Substitutions in a nanobody designed against a gp18 domain protein

The target was the cyanophage baseplate Pam3 plug gp18 domain-containing protein from Asaia.

Target sequence, possibly a single domain: MTGIIPLTATPYQTLNIVLDGQNIRLDVQQRRTGVYLNVWLNDVQVVAGALALTDTYIVRAAYLGLPGDFAFIDLQGSDDPDYSGFGTRWFLFYSGA

Starting nanobody, numbered sequentially along the chain: QVQLQESGGGLVQPGGSLRLSCAASGSTISSDTVGWYRQVPGKERELVATIYENGLTNFADSARGRFTISRGNAKNTVYLQMNNLKPEDTAVYYCWSLTLGDEIRRTWGQGTQVTVSS

This is the structural model for those sequences.
């Protein structure tokens, strides 16, 4: 499946979602150097502190058992995401196998 | 490479309707996520409406209930039907497409002006 993961314009948020039949927890954190993701698959952390770069798959690791991957897409340019632009400029997409 | 061309913009009175078209050439967009964003000069772009490959749609709160998004029969054209237009809807509307395959590819058109004023 493909879709937008709705984010709020806040420096920290945690989402509990079901993607392709799997329980996924996403932790989205704004740090001074950028936006970072932590990902849990069925309560097991599989990604810790992955830096989000625009137009780039964040996990890039099908071998970690995740059913798909995530990417931030800058609809205004080619800059890496910032929390202040969630929902207006940078949108987090999920793409499954 | 996909190229996108918007059309259907113009001047309309408040409460009126417009139908924007986004025609793709060079390649098909039937398997792409396709959407519309709008931009008022000096402001950040606002995502207005999205249609996914499977036909599901999503709308910004400002557009929900007034706008609809659809694909044409051949699935290489996407339409944005805008009803009950308000002055706040005045903007340049851009069509964009996104391919989430082995490589991420995105493109957008040159935009079409929508002006809502009495």
């Amino acid at each position: 499946m493909t879709g937008i993961i709705p984010l709020t314009a806040t420096p920290y948020q945690t989402l509990n979602i079901v993607l392709d039949g799997q329980n996924i927890r996403l932790d989205v954190q704004q740090r001074r150097t950028g936006v970072y993701l932590n990902v849990w698959l069925n309560d097991v952390q599989v990604v810790a502190g992955a830096l989000a770069l625009t137009d780039t798959y964040i996990v890039r690791a099908a071998y970690l058992g995740l059913p798909g991957d995530f990417a931030f897409i800058d609809l205004q340019g080619s800059d890496d995401p910032d929390y202040s632009g969630f929902g207006t400029r940078w949108f987090l997409f999920y793409s499954g196998a | 490479q996909v190229q996108l061309q918007e059309s259907g913009g113009g001047l309309v009175q408040p409460g009126g309707s417009l139908r924007l078209s986004c025609a793709a050439s060079g390649s098909t967009i039937s398997s792409d996520t396709v959407g519309w964003y709008r931009q008022v000069p000096g402001k950040e772009r606002e995502l207005v409406a999205t249609i996914y490959e499977n036909g599901l749609t999503n709308f910004a709160d400002s557009a929900r209930g007034r706008f609809t998004i659809s694909r044409g029969n051949a699935k290489n054209t996407v339409y944005l039907q805008m009803n009950n237009l308000k002055p706040e809807d005045t903007a340049v509307y851009y069509c964009w497409s996104l391919t989430l395959g082995d490589e991420i590819r995105r493109t957008w058109g040159q935009g079409t002006q929508v002006t809502v004023s009495s």

All structures and effects on binding were computed, and none was measured.

The first mutant carried G101->H and I104->T in the nanobody's CDR3, and was predicted to destabilize the complex greatly. In the parent, the backbone of G101 hydrogen-bonded to target Y57, while I104 lay against target D55, T56 and Y57. The mutant could not be placed reliably on the target. Histidine may have crowded the loop, or the smaller, more polar threonine may have covered the surface poorly. The parent was kept.

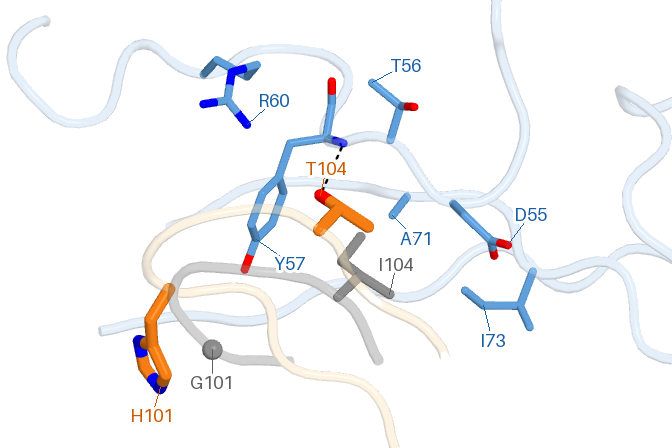
G101->H and I104->T near target D55, T56 and Y57, with old side chains in gray, new ones in orange and target residues in blue. Here and below, any dashes link polar atoms that lie close in one sampled model; the discussion ignores those that don't recur across predictions.

Combining L100->S with G101->R in CDR3 also gave a large predicted destabilization. The parent's L100 rested on target F93 and S95 and made backbone hydrogen bonds to target Y57 and S95. No dependable binding geometry emerged, but serine plausibly gave up nonpolar packing, and arginine added bulk where there had been no side chain.

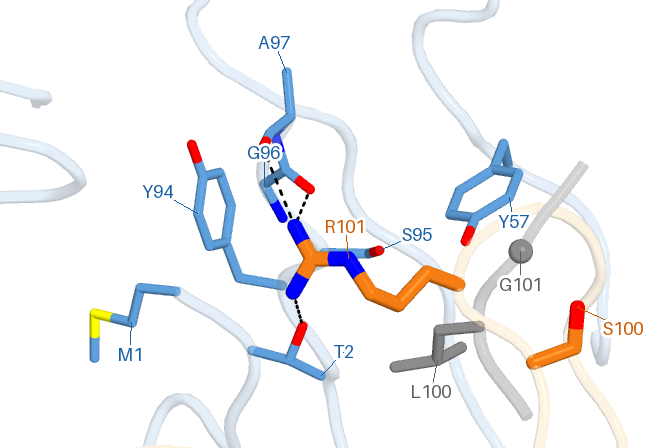
L100->S and G101->R beside target Y57, Y94 and S95.

The CDR3 pair L100->M and I104->R was predicted to destabilize the complex severely, even with G101 intact. The new contacts were again uncertain. Both substitutions replaced branched aliphatic side chains with more flexible ones, one of them charged, which suggested that the surfaces around target F93 and Y57 were sensitive to shape or polarity.

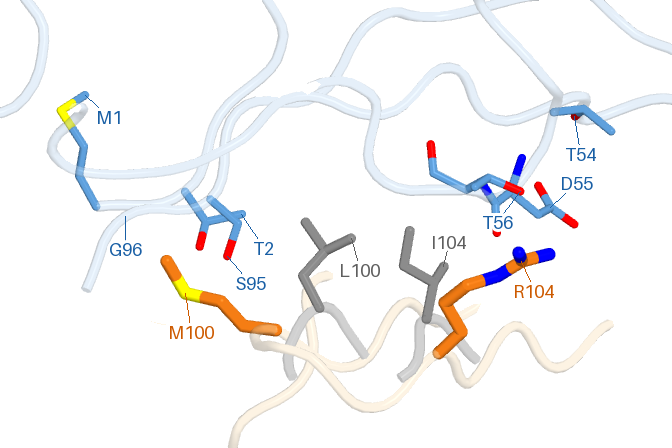
L100->M and I104->R, overlaid on the parent's pose, near target D55, T56 and S95.

With D102->E and R106->Y in CDR3, the complex was predicted to be less stable. Binder residue 102 only grazed target Y57 in either form. R106, however, had formed a salt bridge with target D55 and hydrogen bonds to target S78 and the backbone of D74 and G77. Tyrosine hydrogen-bonded to D55 and packed against it and target I73, but lacked the charge and the other hydrogen bonds, a likely cause of the decline. Binder Y52 also lost its hydrogen bond to the backbone of target I4.

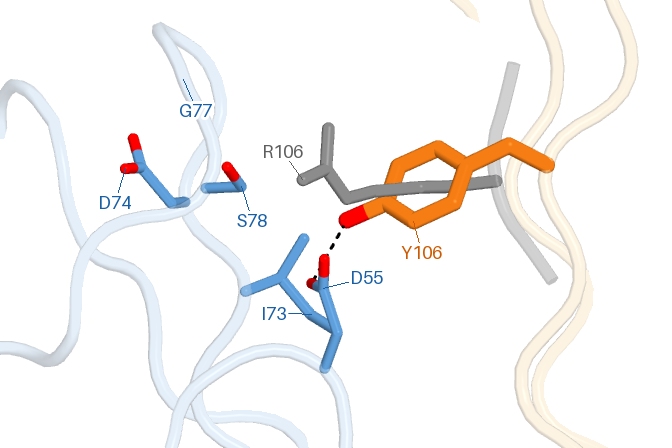
R106->Y among target D55, I73, D74, G77 and S78.

Y52->R in CDR2 and W96->I in CDR3 together destabilized the predicted complex. In the parent, Y52 lay against target G3 and bonded to the backbone of I4, while W96 covered target L75 and F93. The mutant's position on the target was unresolved, but losing either aromatic ring could have removed a broad packing surface.

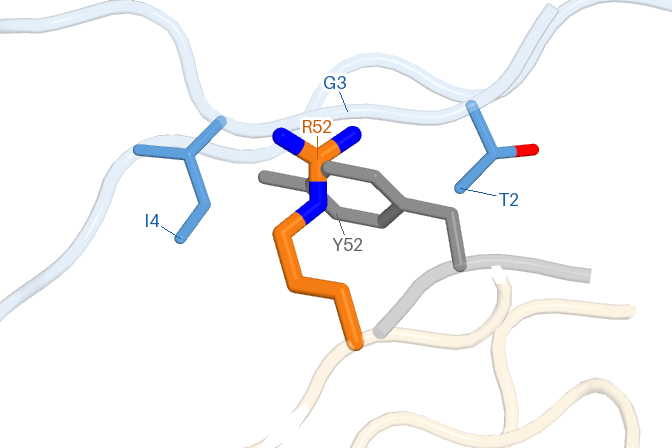
Y52->R next to target T2, G3 and I4.

A mutant combining Y52->L in CDR2 with G101->Y and R106->Y in CDR3 was predicted to be strongly destabilizing. The original residues had hydrogen-bonded to separate parts of the target, around I4, Y57 and D74. Without a trustworthy model of the new interface, the loss could not be divided among them. The starting design remained the parent.

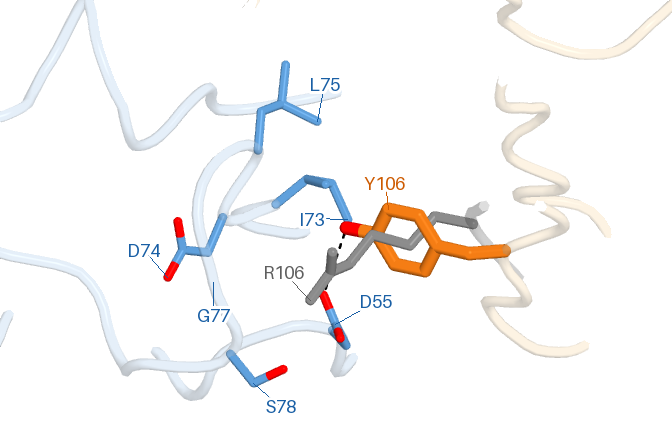
R106->Y with target D55, I73, D74, L75, G77 and S78.

E53->K in CDR2 and R106->K in CDR3 were predicted to stabilize the complex, and this mutant became the parent. Binder residue 53 made no persistent contact before or after. K106 kept the salt bridge to target D55 and the hydrogen bonds to the backbone of D74 and G77, though not the one to S78, and binder I104 gained packing against target I73. Lysine's compact ammonium group may have fitted well between the carboxylate and backbone oxygens, but the charge reversal at 53 could also have contributed.

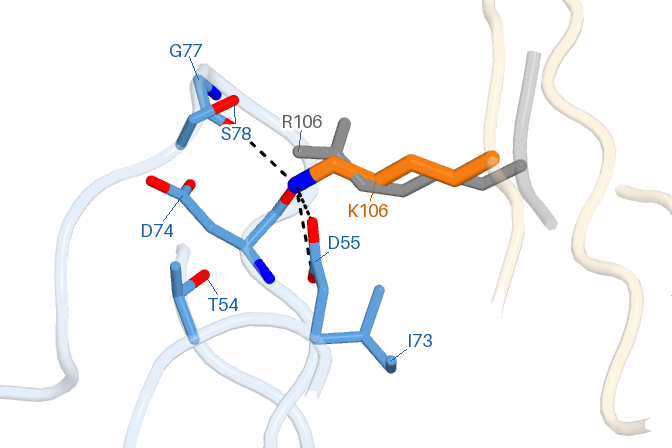
R106->K beside target D55, D74, G77 and S78.

Adding N54->D in CDR2 with T99->N and R105->S in CDR3 further stabilized the modelled complex, and all three were carried forward. None of these positions touched the target consistently in parent or mutant, so the contacts did not explain the gain.

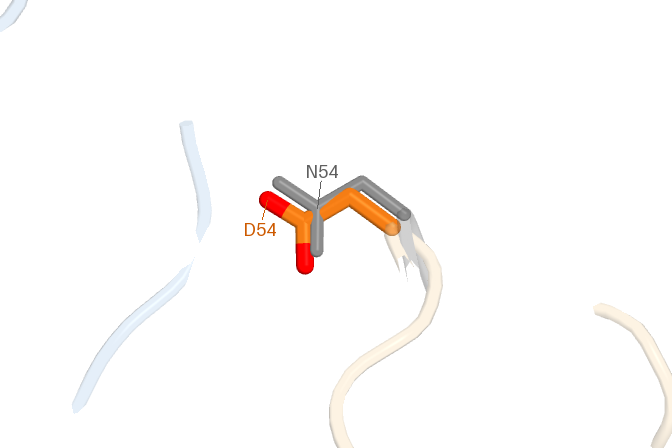
N54->D, with no target residue close enough to be drawn.

S31->N in CDR1 and D102->Y in CDR3 left predicted stability essentially unchanged, and were not adopted. Binder residue 31 had no lasting contact in either form, and tyrosine at 102 merely brushed target Y57, as aspartate had. An aromatic ring apparently offered little without a surface to cover.

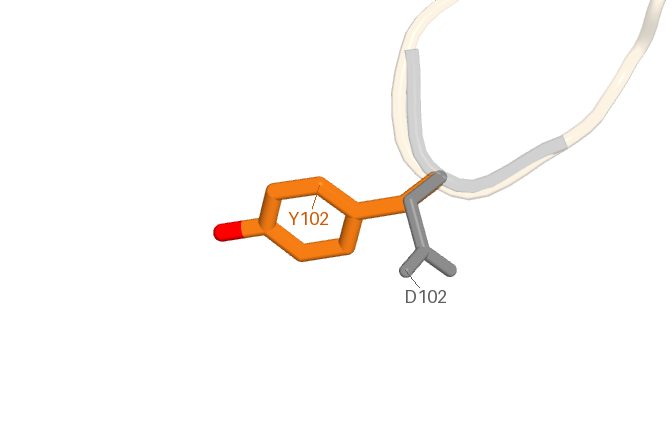
D102->Y, with no target residue within drawing distance.

The CDR3 substitutions D102->P and K106->L were predicted to destabilize the complex. Leucine reached target L75 but could form neither the salt bridge to D55 nor the hydrogen bonds to D74 and G77. Binder I104 also lost contact with target I73, and framework W108 with target Q76 and G77. As with tyrosine, an uncharged residue at 106 seemed a poor match for this polar site, although proline, still marginal to the interface, might have strained the loop.

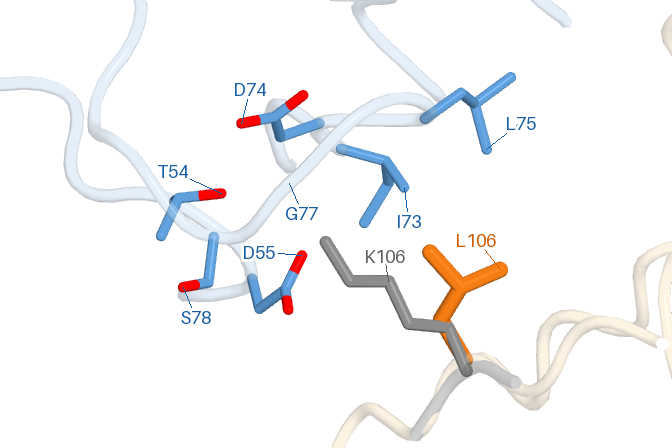
K106->L among target D55, D74, L75 and G77.

For L56->G in CDR2 with L98->V in CDR3, the prediction was a more stable complex, and this mutant became the parent. Binder residue 56 had no regular partner on the target either way. Valine at 98 preserved leucine's packing against target I73 and F93, and binder T33 in CDR1 now touched F93 as well. The shorter side chain may have let the nanobody settle around that ring, but its effect was not separated from that of the glycine.

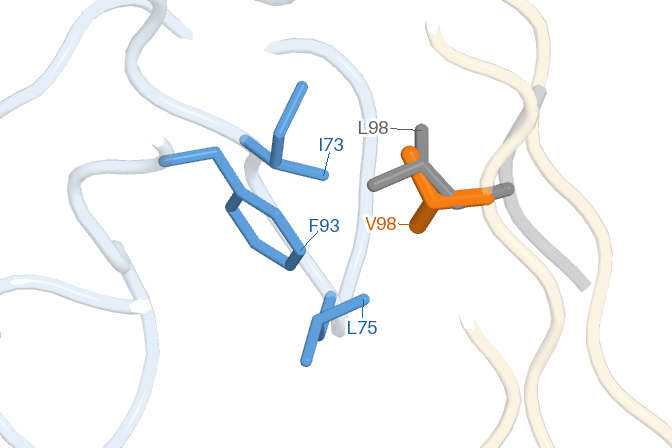
L98->V against target I73, L75 and F93.

Y52->H in CDR2, together with W96->I and G101->F in CDR3, was predicted to destabilize the complex greatly. Histidine packed along target T2, G3 and I4 but lacked tyrosine's hydrogen bond to the I4 backbone. Isoleucine at 96 lost target F93 and scarcely reached L75, while F101 lost the backbone hydrogen bond to target Y57. Elsewhere, binder L47 and K106 gained packing, and E44, V98 and W108 lost some. The gains apparently could not offset a thinner hydrophobic contact and the missing hydrogen bonds.

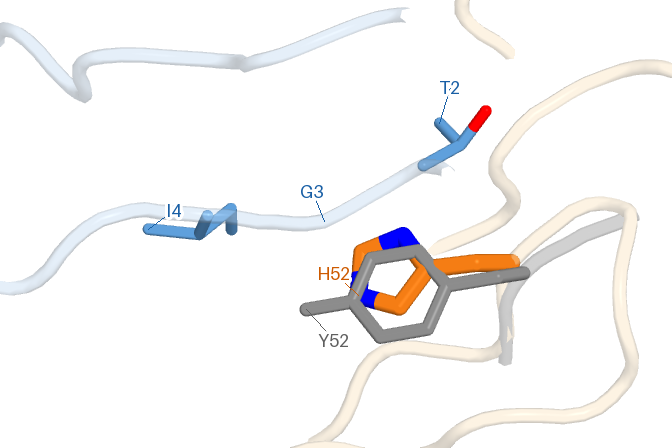
Y52->H alongside target T2, G3 and I4.

T33->I in CDR1 and L100->A in CDR3 produced a large predicted destabilization. Isoleucine kept the contact with target F93 and added one with T2, which binder Y52 no longer touched. Alanine made backbone hydrogen bonds to target Y57 and S95, yet lost leucine's packing against F93 and S95. This suggested that backbone bonding at 100 was insufficient without the side chain, although a cost from I33 could not be excluded.

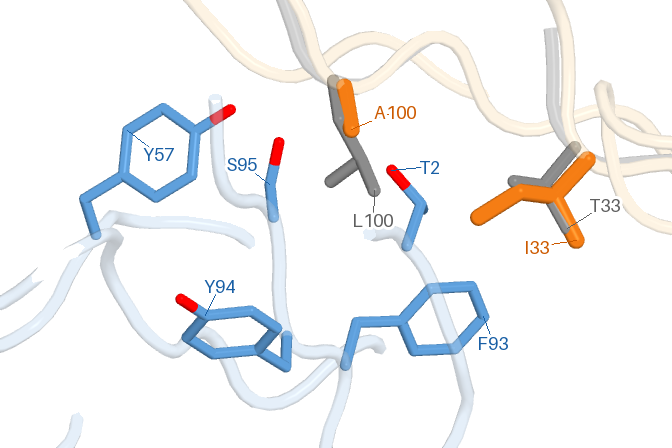
L100->A and T33->I near target T2, Y57, F93 and S95.

A mutant with T33->N, Y52->R and D102->G, one in each CDR, was predicted to form a less stable complex than the parent. N33 stayed against target F93 and hydrogen-bonded to T2. R52 remained on target G3 but bonded to the backbone of T2 instead of I4, and framework R45 gained a hydrogen bond to the backbone of target L75. G102 hardly met the target. New hydrogen bonds must repay the cost of displacing water, and these may not have made up for the lost tyrosine or a more flexible CDR3.

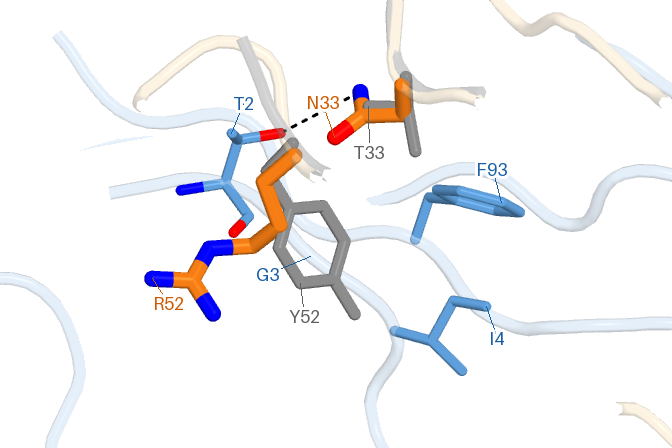
Y52->R and T33->N with target T2, G3, I4 and F93.

S31->N and D102->Y were tried again on the current parent, and neither stabilized nor destabilized the predicted complex appreciably. As before, binder residue 31 made no sustained contact and residue 102 only skimmed target Y57. The parent was retained.

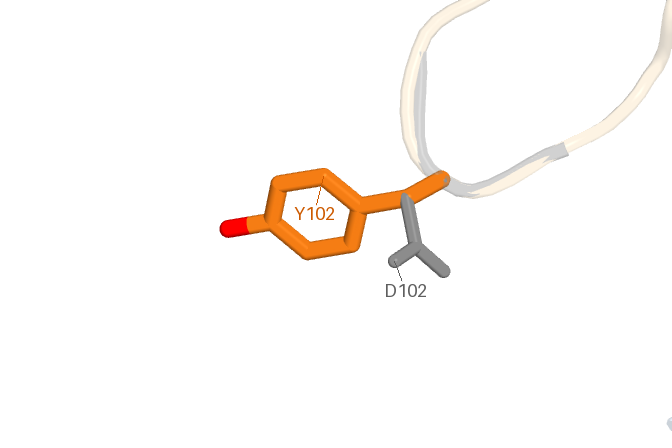
D102->Y, with no target residue near enough to appear.

With T28->S and T33->S in CDR1, predicted stability stayed about the same, and the pair was not kept. Binder residue 28 had no consistent contact in either form. Serine at 33 only grazed target T2 and F93, and binder V98 lost its packing against F93, so these particular contacts with the ring appeared dispensable.

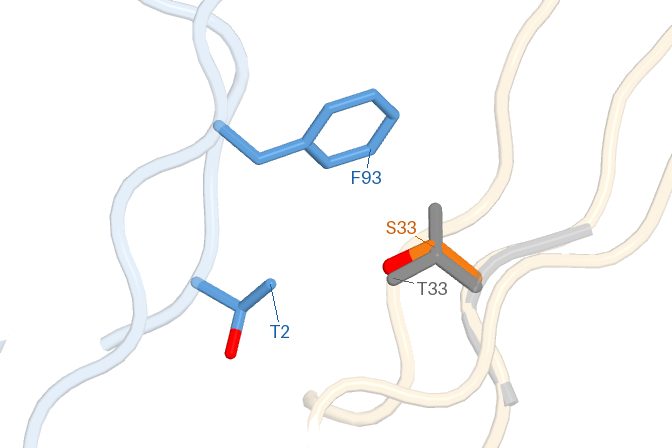
T33->S near target T2 and F93.

The best design overall carried E53->K, N54->D, L56->G, L98->V, T99->N, R105->S and R106->K. Its interface was modelled with confidence, and its complex was predicted to be far more stable than that of the starting nanobody.

Final sequence: QVQLQESGGGLVQPGGSLRLSCAASGSTISSDTVGWYRQVPGKERELVATIYKDGGTNFADSARGRFTISRGNAKNTVYLQMNNLKPEDTAVYYCWSVNLGDEISKTWGQGTQVTVSS

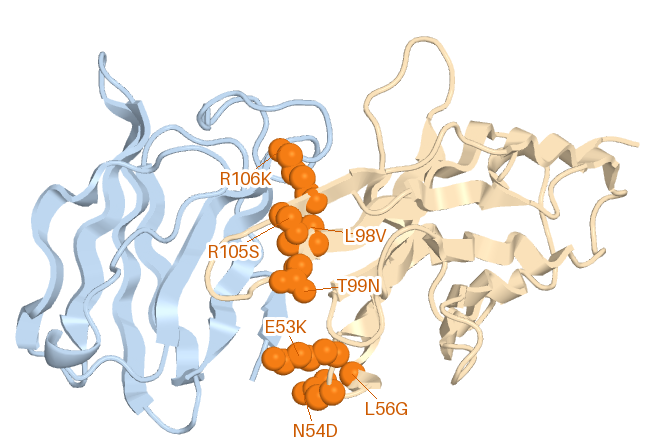
The whole final complex, with the target in pale blue, the binder in pale orange and side chains that differ from the start as orange spheres.

The predictions favored a binder that covered the target's hydrophobic I73, L75 and F93 with a large aromatic residue at 96 and branched aliphatic ones at 98, 100 and 104. Valine sufficed at 98, whereas every mutant that replaced L100 or I104 fared far worse. Around this patch, they favored tyrosine at 52 to bond to the backbone of target I4, glycine at 101 for backbone bonding to target Y57, and a positive charge at 106, lysine in the best design, to pair with target D55. Framework E44, R45, L47 and W108, which were never varied, completed the interface against target T88, F91 and the loop from L75 to G77.

Because substitutions always came in groups, these preferences were inferences, and some of the gain arose at positions with no steady contact. The predictions argued against adding bulk at binder position 101, removing the charge at 106, shrinking W96, or replacing Y52, L100 or I104, even where the mutant picked up new contacts in exchange.